# Nanobody edits against an Actinomycetota single-stranded DNA-binding protein

The surface covered by this nanobody had two parts: a strand-and-loop stretch displaying a leucine and a phenylalanine, and a neighbouring helix bearing two acidic side chains. Both belonged to the single-stranded DNA-binding protein of an Actinomycetota bacterium. Nothing was tested at the bench, so all structures and outcomes here are computed predictions.

Target sequence: MADNTITLVGNLTRDPELRFTANGRAVASFGIAVGRRYQVNGEWQEQTSYFNVTAWGDLGENAAASLSKGTRIVVTGRLEQREYTTREGDKRTAIDVIADELGPSPRR

Starting nanobody: QVQLQESGGGLVQAGGSLRLSCAASGSIFSVDRAGWYRQAPGKQREFVAISFRGSEYYAGSVKGRFTISRDNAKNTVYLQMNSLEPEDTAVYYCNVRISGRDYWGQGTQVTVSA

Predicted starting complex, target first:
């Protein structure tokens, strides 16, 4: 219950990349482009945010089977922060969206 | 219910080759995923090779040496294993997924001697 939640609507930036862990669990990853529109002095502006989405197990396999670059979806899930070290030795932080559900968005 | 029967295992010297076969009791044309897994004594079962929607996925330890393939007319999934190493010694299991349900064979032993 105390876990975070997020809902995103956007378009895939690439086809899902499907991988399998050593014990055979599926994991799919892809990007999602989320647009935000607002007005400045009566003129519409757009800002796009990009998120990395990870889908595990059956959800991941199904995403890889049914989604492609450009597909518009609704994602519900949670945020996870991860740290990694670049090969130059620099520590970096990334935020991943871990999907609980994915669905097509018939609204364009 | 689909039944799977592996064959082709055995004893082989390091550097040798084996071809595993997995015969299915029904059509595998509509299979979502087909794959091979292995389990060495005292270790967890690990994936070896998976065929999914025209793409092939391999464990890093076997990439470049093993090839998964299917023959839908014979309802058979294959694993060609080349350049075998003693670390490849394990029981190899065939797996297919149909309509979200996994089916497994009973396994075939592969033993690679130095």
């Amino acid at each position: 219950m105390a876990d975070n939640t997020i809902t995103l609507v956007g378009n895939l930036t690439r086809d899902p990349e499907l991988r399998f862990t050593a014990n055979g669990r599926a994991v799919a990853s892809f990007g999602i482009a989320v647009g935000r529109r607002y007005q400045v002095n009566g003129e519409w502006q757009e800002q796009t945010s990009y998120f990395n989405v990870t889908a595990w197990g059956d959800l991941g396999e199904n995403a890889a089977a049914s989604l492609s670059k450009g597909t518009r979806i609704v994602v519900t899930g949670r945020l996870e922060q991860r740290e990694y070290t670049t090969r130059e030795g620099d520590k970096r932080t990334a935020i991943d969206v871990i999907a609980d559900e994915l669905g097509p968005s018939p609204r364009r | 219910q689909v039944q799977l029967q592996e064959s082709g295992g055995g004893l082989v010297q390091a550097g040798g080759s084996l071809r595993l076969s997995c015969a299915a009791s029904g059509s595998i044309f509509s299979v979502d995923r087909a794959g091979w897994y292995r389990q060495a004594p005292g270790k967890q079962r690990e994936f070896v090779a998976i065929s999914f929607r025209g793409s092939e996925y391999y464990a890093g330890s076997v990439k470049g040496r093993f090839t998964i393939s299917r023959d839908n007319a014979k309802n058979t999934v294959y694993l060609q294993m080349n350049s075998l190493e003693p670390e490849d010694t394990a029981v190899y299991y065939c797996n297919v997924r149909i309509s979200g349900r996994d089916y497994w064979g009973q396994g075939t032993q592969v033993t690679v001697s130095a």

Numbering is sequential along each chain, without an antibody scheme. In the starting model, binder residues Arg33, Phe47, Ile50 and Tyr57 surrounded target Phe20. On the target's helix, Glu61 formed salt bridges with binder Arg33 and Arg97, and Asp58 also paired with Arg97. Each mutant was built from, and compared with, the template, meaning the best design so far. All edits were in the binder.

## Phenylalanine in place of Tyr57

Removing this CDR2 hydroxyl was predicted to be harmless, though no improvement, and the template stayed. Tyrosine had rested against target Leu18 and Phe20, whereas phenylalanine touched only Phe20. The ring apparently mattered more than its hydroxyl.

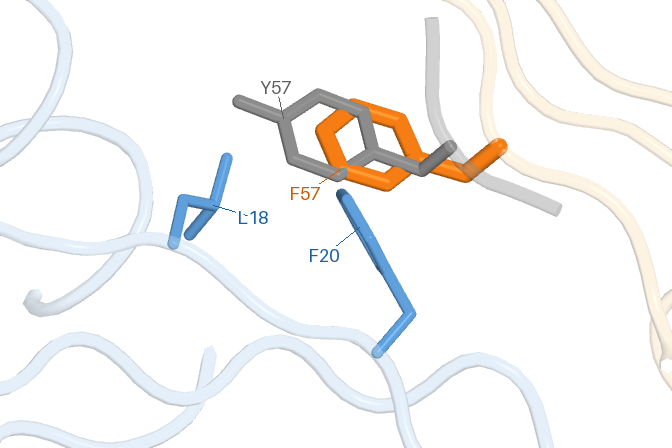
Phenylalanine (orange) in place of Tyr57 (gray), with target Leu18 and Phe20 in blue. Only one of the repeated predictions is pictured each time, with dashes for its possible hydrogen bonds; a bond that most other predictions lack is treated as absent in the text.

## Arginine in place of Ile50, tyrosine in place of Phe52, lysine in place of Arg53

This mutant was inferior by the score and could not be placed reliably. In the template, Ile50 met target Phe20, Phe52 met Leu18, Glu61 and Ala65, and Arg53 hydrogen-bonded to the Ala65 backbone. A charge at a hydrophobic contact may have hurt, but no edit was isolated.

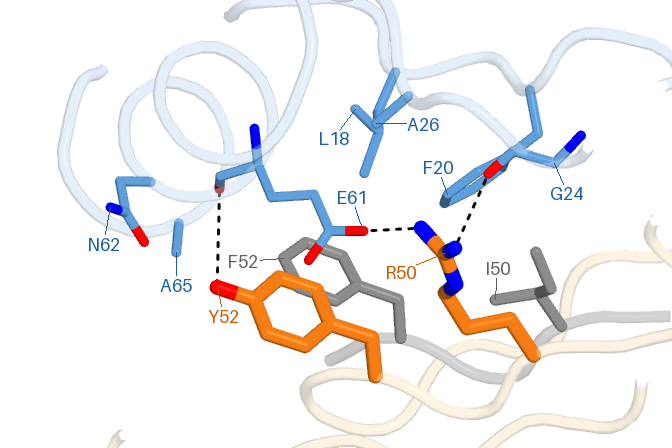
Tyrosine in place of Phe52 and arginine in place of Ile50, near target Leu18, Phe20, Glu61 and Ala65.

## Phenylalanine in place of Ala59

The larger side chain was predicted to be helpful and entered the template. Alanine at this CDR2 position had made no lasting contact, while phenylalanine reached Ala22 in the target's loop. The gain probably came from covering nonpolar surface beyond the reach of a methyl group.

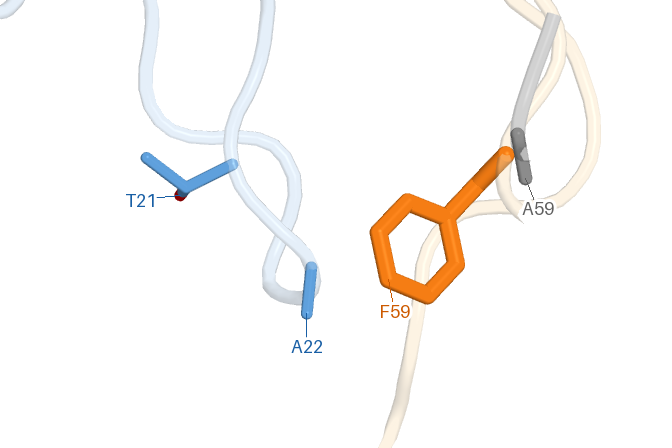
Phenylalanine in place of Ala59, beside target Thr21 and Ala22.

## Lysine in place of Arg33

By the score, lysine was superior, and it was carried forward. In the template this CDR1 arginine contacted target Glu61 but no longer Phe20. Lysine kept the salt bridge and also lay against Phe20, suggesting that its charged tip and hydrocarbon stem served both parts of the site.

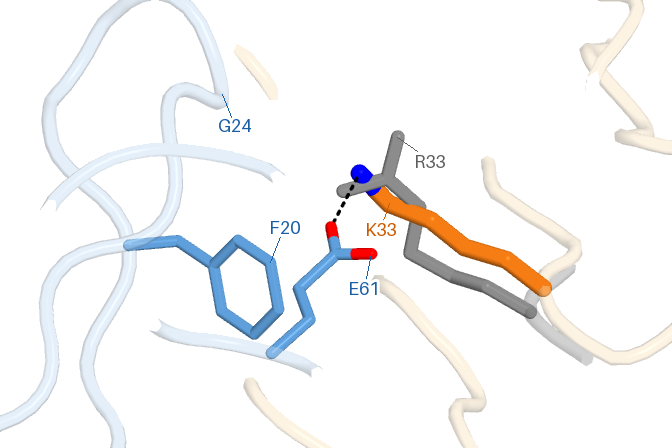
Lysine in place of Arg33, with target Phe20, Gly24 and Glu61.

## Serine in place of Lys33

Serine was predicted to be very harmful, and the mutant had no dependable binding position. A short, neutral side chain presumably could replace neither lysine's salt bridge to target Glu61 nor its contact with Phe20.

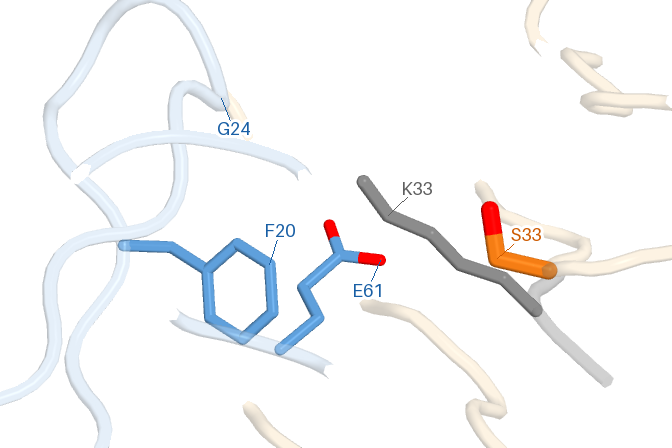
Serine in place of Lys33, with target Phe20, Gly24 and Glu61.

## Phenylalanine in place of Tyr57, on the updated template

Repeating this edit left the score about level, and tyrosine stayed. This time both rings touched target Leu18 and Phe20, so the hydroxyl again looked dispensable.

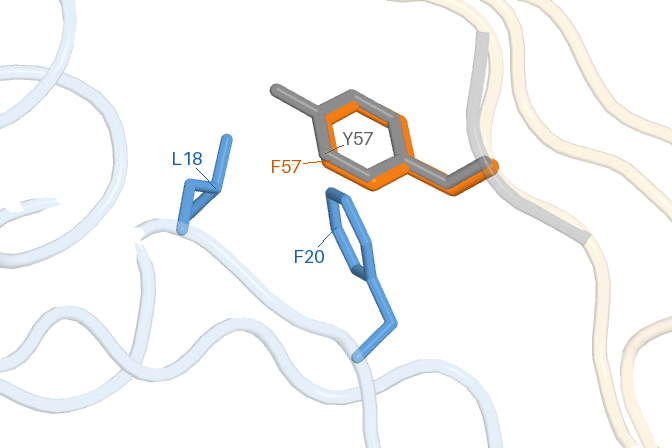
Phenylalanine in place of Tyr57, beside target Leu18 and Phe20.

## Isoleucine in place of Arg53

The isoleucine mutant came out inferior by the score. Old and new CDR2 side chains both leaned on Ala65 in the target's helix, and arginine's earlier hydrogen bond was already absent from the template. The contacts did not explain the loss.

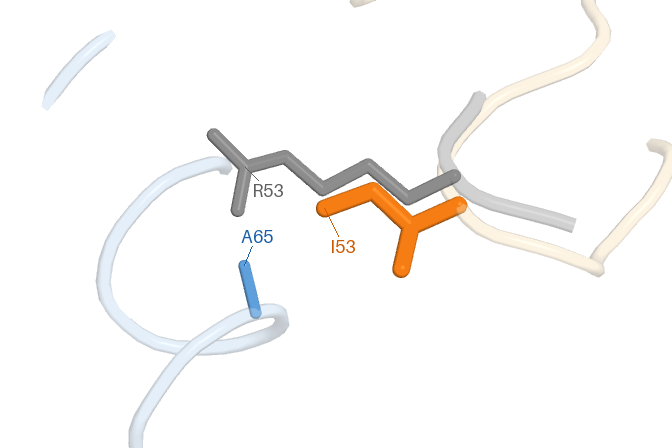
Isoleucine in place of Arg53, next to target Ala65.

## Arginine in place of Tyr57

This edit was predicted to be strongly harmful. Tyrosine had covered target Leu18 and Phe20, but with arginine no convincing complex emerged. A flexible, charged chain was probably a poor substitute for a flat ring on that hydrophobic patch.

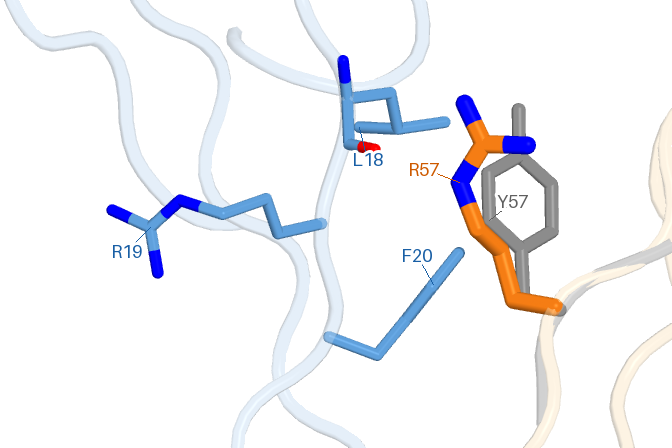
Arginine in place of Tyr57, laid onto the template's pose near target Leu18, Arg19 and Phe20.

## Leucine in place of Ile50

Leucine was far inferior by the score. It still touched target Phe20, as isoleucine had, but the binder's framework Phe47 lost its packing against target Thr21 and Ala22. Moving a side-chain branch by one carbon apparently disturbed the neighbouring fit, even with size and hydrophobicity preserved.

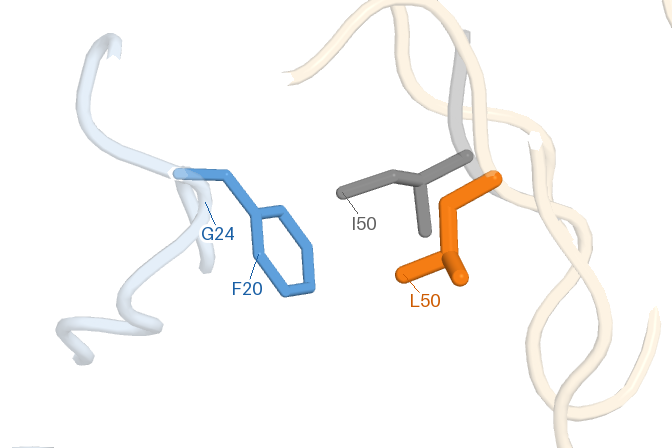
Leucine in place of Ile50, with target Phe20 and Gly24.

## Leucine in place of Phe52, arginine in place of Ser99, lysine in place of Gly100

Together these edits were predicted to be helpful, and all three joined the template. Phe52 had contacted target Leu18 and Glu61, while leucine retained only Glu61. CDR3 positions 99 and 100 made no persistent contact before or after. Their added positive charge might have complemented the acidic helix from a distance, but the contacts offered no clear explanation and no single edit could be credited.

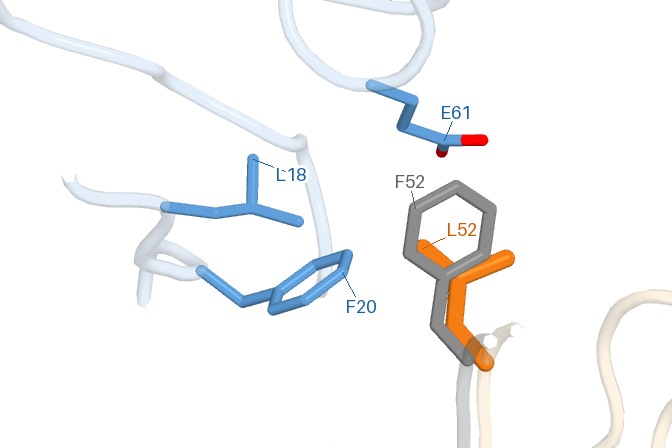
Leucine in place of Phe52, with target Leu18, Phe20 and Glu61.

## Serine in place of Phe29

The score was essentially unchanged by this edit, which was not kept. Neither residue engaged the target steadily from this CDR1 position, which probably explained why a large ring could be spared.

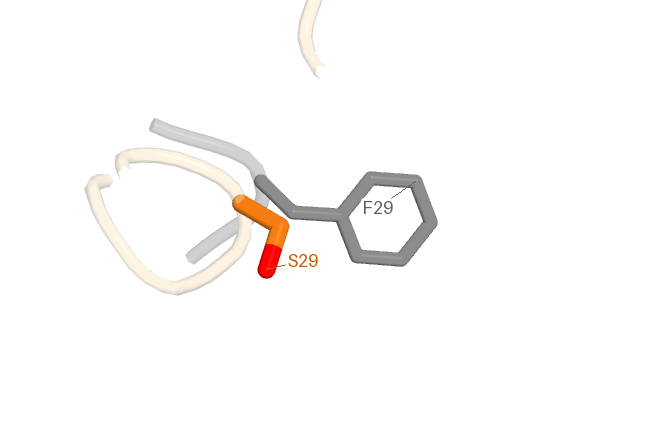
Serine in place of Phe29, with no target residue near enough to draw.

## Histidine in place of Leu52

Histidine proved far inferior by the score. Leucine had nestled against target Glu61, whereas histidine hydrogen-bonded to it and touched Phe20. Those attractive-looking contacts did not account for the drop. One possibility is that shielding a polar ring from water cost more than the bond returned.

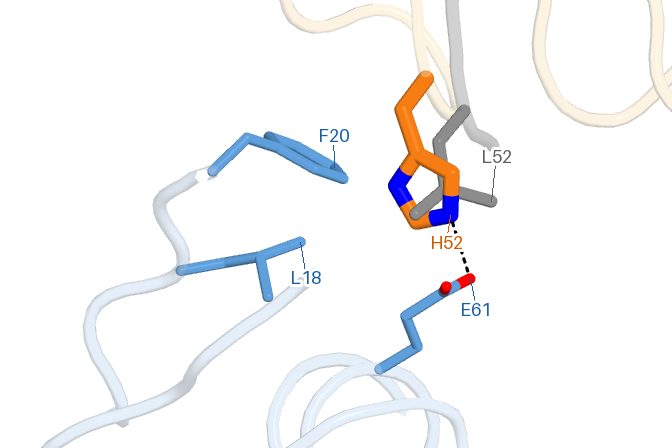
Histidine in place of Leu52, among target Leu18, Phe20 and Glu61.

## Tryptophan in place of Tyr57

The bigger ring was predicted to be harmless but brought no gain, so the template kept tyrosine. Tryptophan preserved the contacts with target Leu18 and Phe20 and added a hydrogen bond to the Leu18 backbone. As with phenylalanine, an aromatic face seemed to be what counted.

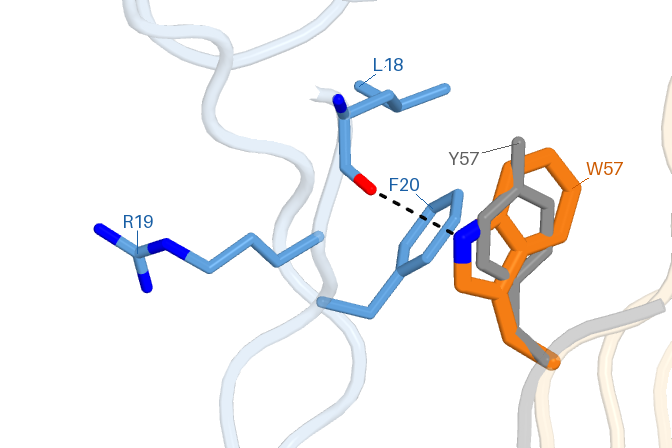
Tryptophan in place of Tyr57, with target Leu18, Arg19 and Phe20.

## Alanine in place of Tyr57

Trimming to alanine was predicted to be severely harmful. Without the ring that had covered target Leu18 and Phe20, the binder's placement became uncertain. This suggested that lost packing could also explain the arginine result, whatever its charge contributed.

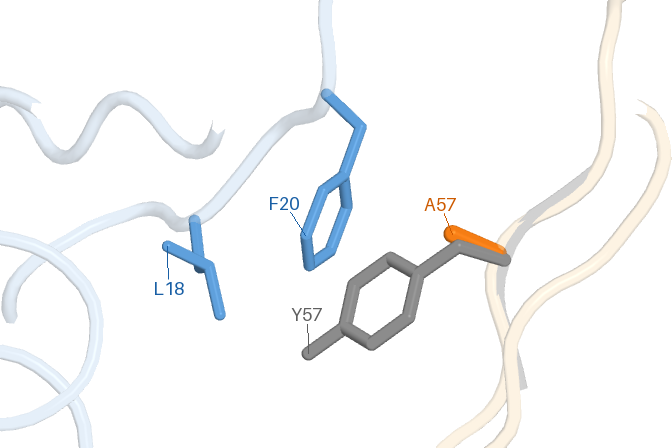
Alanine in place of Tyr57, overlaid on the template's pose beside target Leu18 and Phe20.

## Methionine in place of Ile50, leucine in place of Tyr57, tyrosine in place of Arg97

By the score this combination was far inferior, and it yielded no trustworthy pose. It altered two side chains lying against target Phe20 and removed the charge that paired with Asp58 and Glu61. Any of these changes could have contributed.

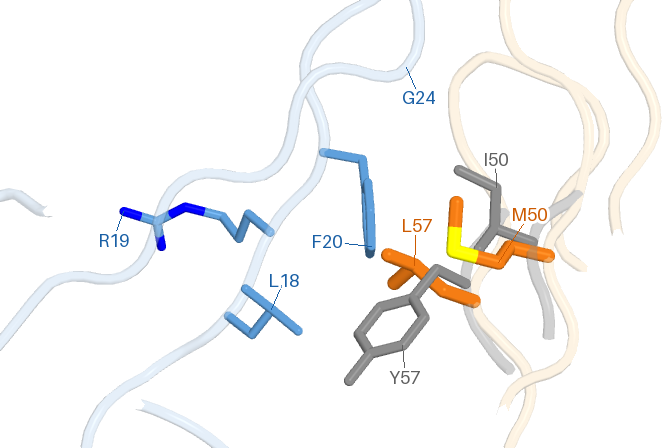
Leucine in place of Tyr57 and methionine in place of Ile50, laid onto the template's pose near target Leu18 and Phe20.

## Methionine in place of Arg97

Methionine was predicted to be harmful. The CDR3 arginine had formed salt bridges with target Asp58 and Glu61, while its replacement found no stable partner. Length without charge was apparently insufficient opposite the acidic helix.

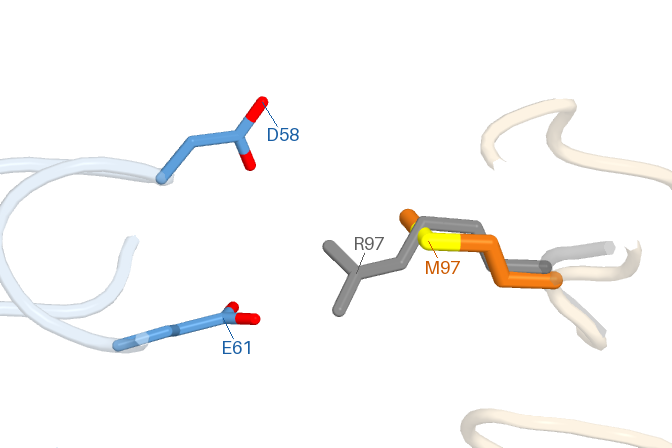
Methionine in place of Arg97, with target Asp58 and Glu61.

## Arginine in place of Lys33, lysine in place of Arg53, methionine in place of Arg97

This mutant was far inferior to the template by the score. Arg33 kept the bridge to target Glu61 but lost Phe20, Lys53 still touched Ala65, and Met97 gave up arginine's salt bridges. Binder Phe59 gained contact with target Thr21. The loss exceeded that from methionine alone, suggesting an added cost from one or both of the other edits.

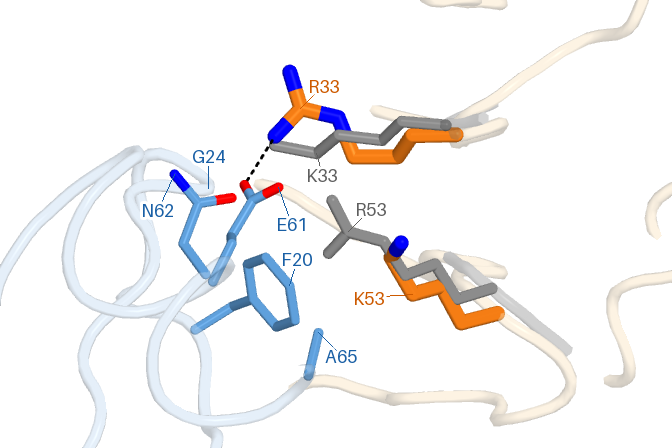
Arginine in place of Lys33 and lysine in place of Arg53, near target Phe20, Glu61 and Ala65.

## Arginine in place of Lys33, leucine in place of Ile50, proline in place of Leu52

The three edits were predicted to be very harmful together. The replaced residues had contacted target Phe20, Glu61 or both, and the mutant could not be positioned with confidence. Leu50 had already been costly alone, and proline may also have strained the CDR2 backbone.

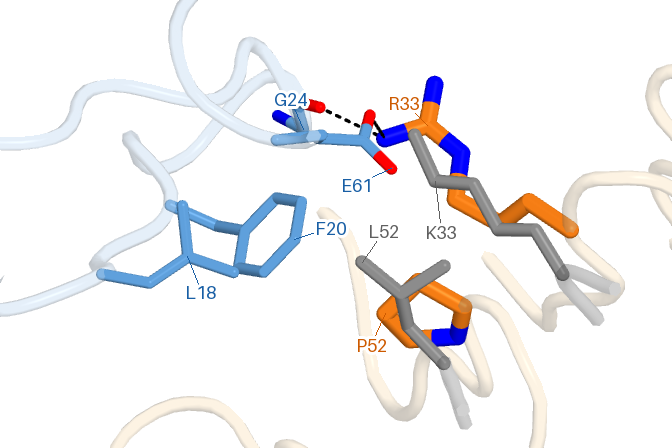
Arginine in place of Lys33 and proline in place of Leu52, near target Leu18, Phe20 and Glu61.

## The resulting design

The best design carried lysine in place of Arg33, leucine in place of Phe52, phenylalanine in place of Ala59, arginine in place of Ser99 and lysine in place of Gly100. It was far superior to the start by the score, with a moderately confident predicted interface.

Final sequence: QVQLQESGGGLVQAGGSLRLSCAASGSIFSVDKAGWYRQAPGKQREFVAISLRGSEYYFGSVKGRFTISRDNAKNTVYLQMNSLEPEDTAVYYCNVRIRKRDYWGQGTQVTVSA

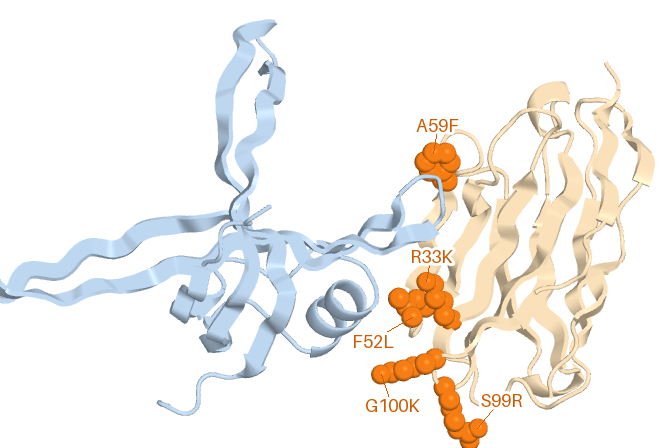
The whole final complex, with the target pale blue, the binder pale orange and side chains that differ from the start as orange spheres.

## What this target wants from a binder

The predictions favored close hydrophobic packing around target Phe20. That meant isoleucine over leucine at binder position 50 and an aromatic ring at 57, where tyrosine, phenylalanine and tryptophan were comparable. At the target's loop they favored phenylalanine at 59, against Ala22. Framework Phe47 covered this region and made a backbone hydrogen bond with Ala22, while binder Tyr37 touched target Gly24, although neither was edited.

Opposite target Asp58 and Glu61, the predictions favored long, positive side chains: lysine at 33, which also reached Phe20, and arginine at 97. They also preferred arginine to isoleucine at 53 and leucine to histidine at 52. Leu52, Arg99 and Lys100 improved on their predecessors only as a group.

The changes to avoid, according to the predictions, were removing the ring at 57, neutralizing 33 or 97, and reshaping 50. An extra modelled hydrogen bond was not sufficient reason to keep an edit, since it brought no gain at 57 and accompanied a large loss at 52.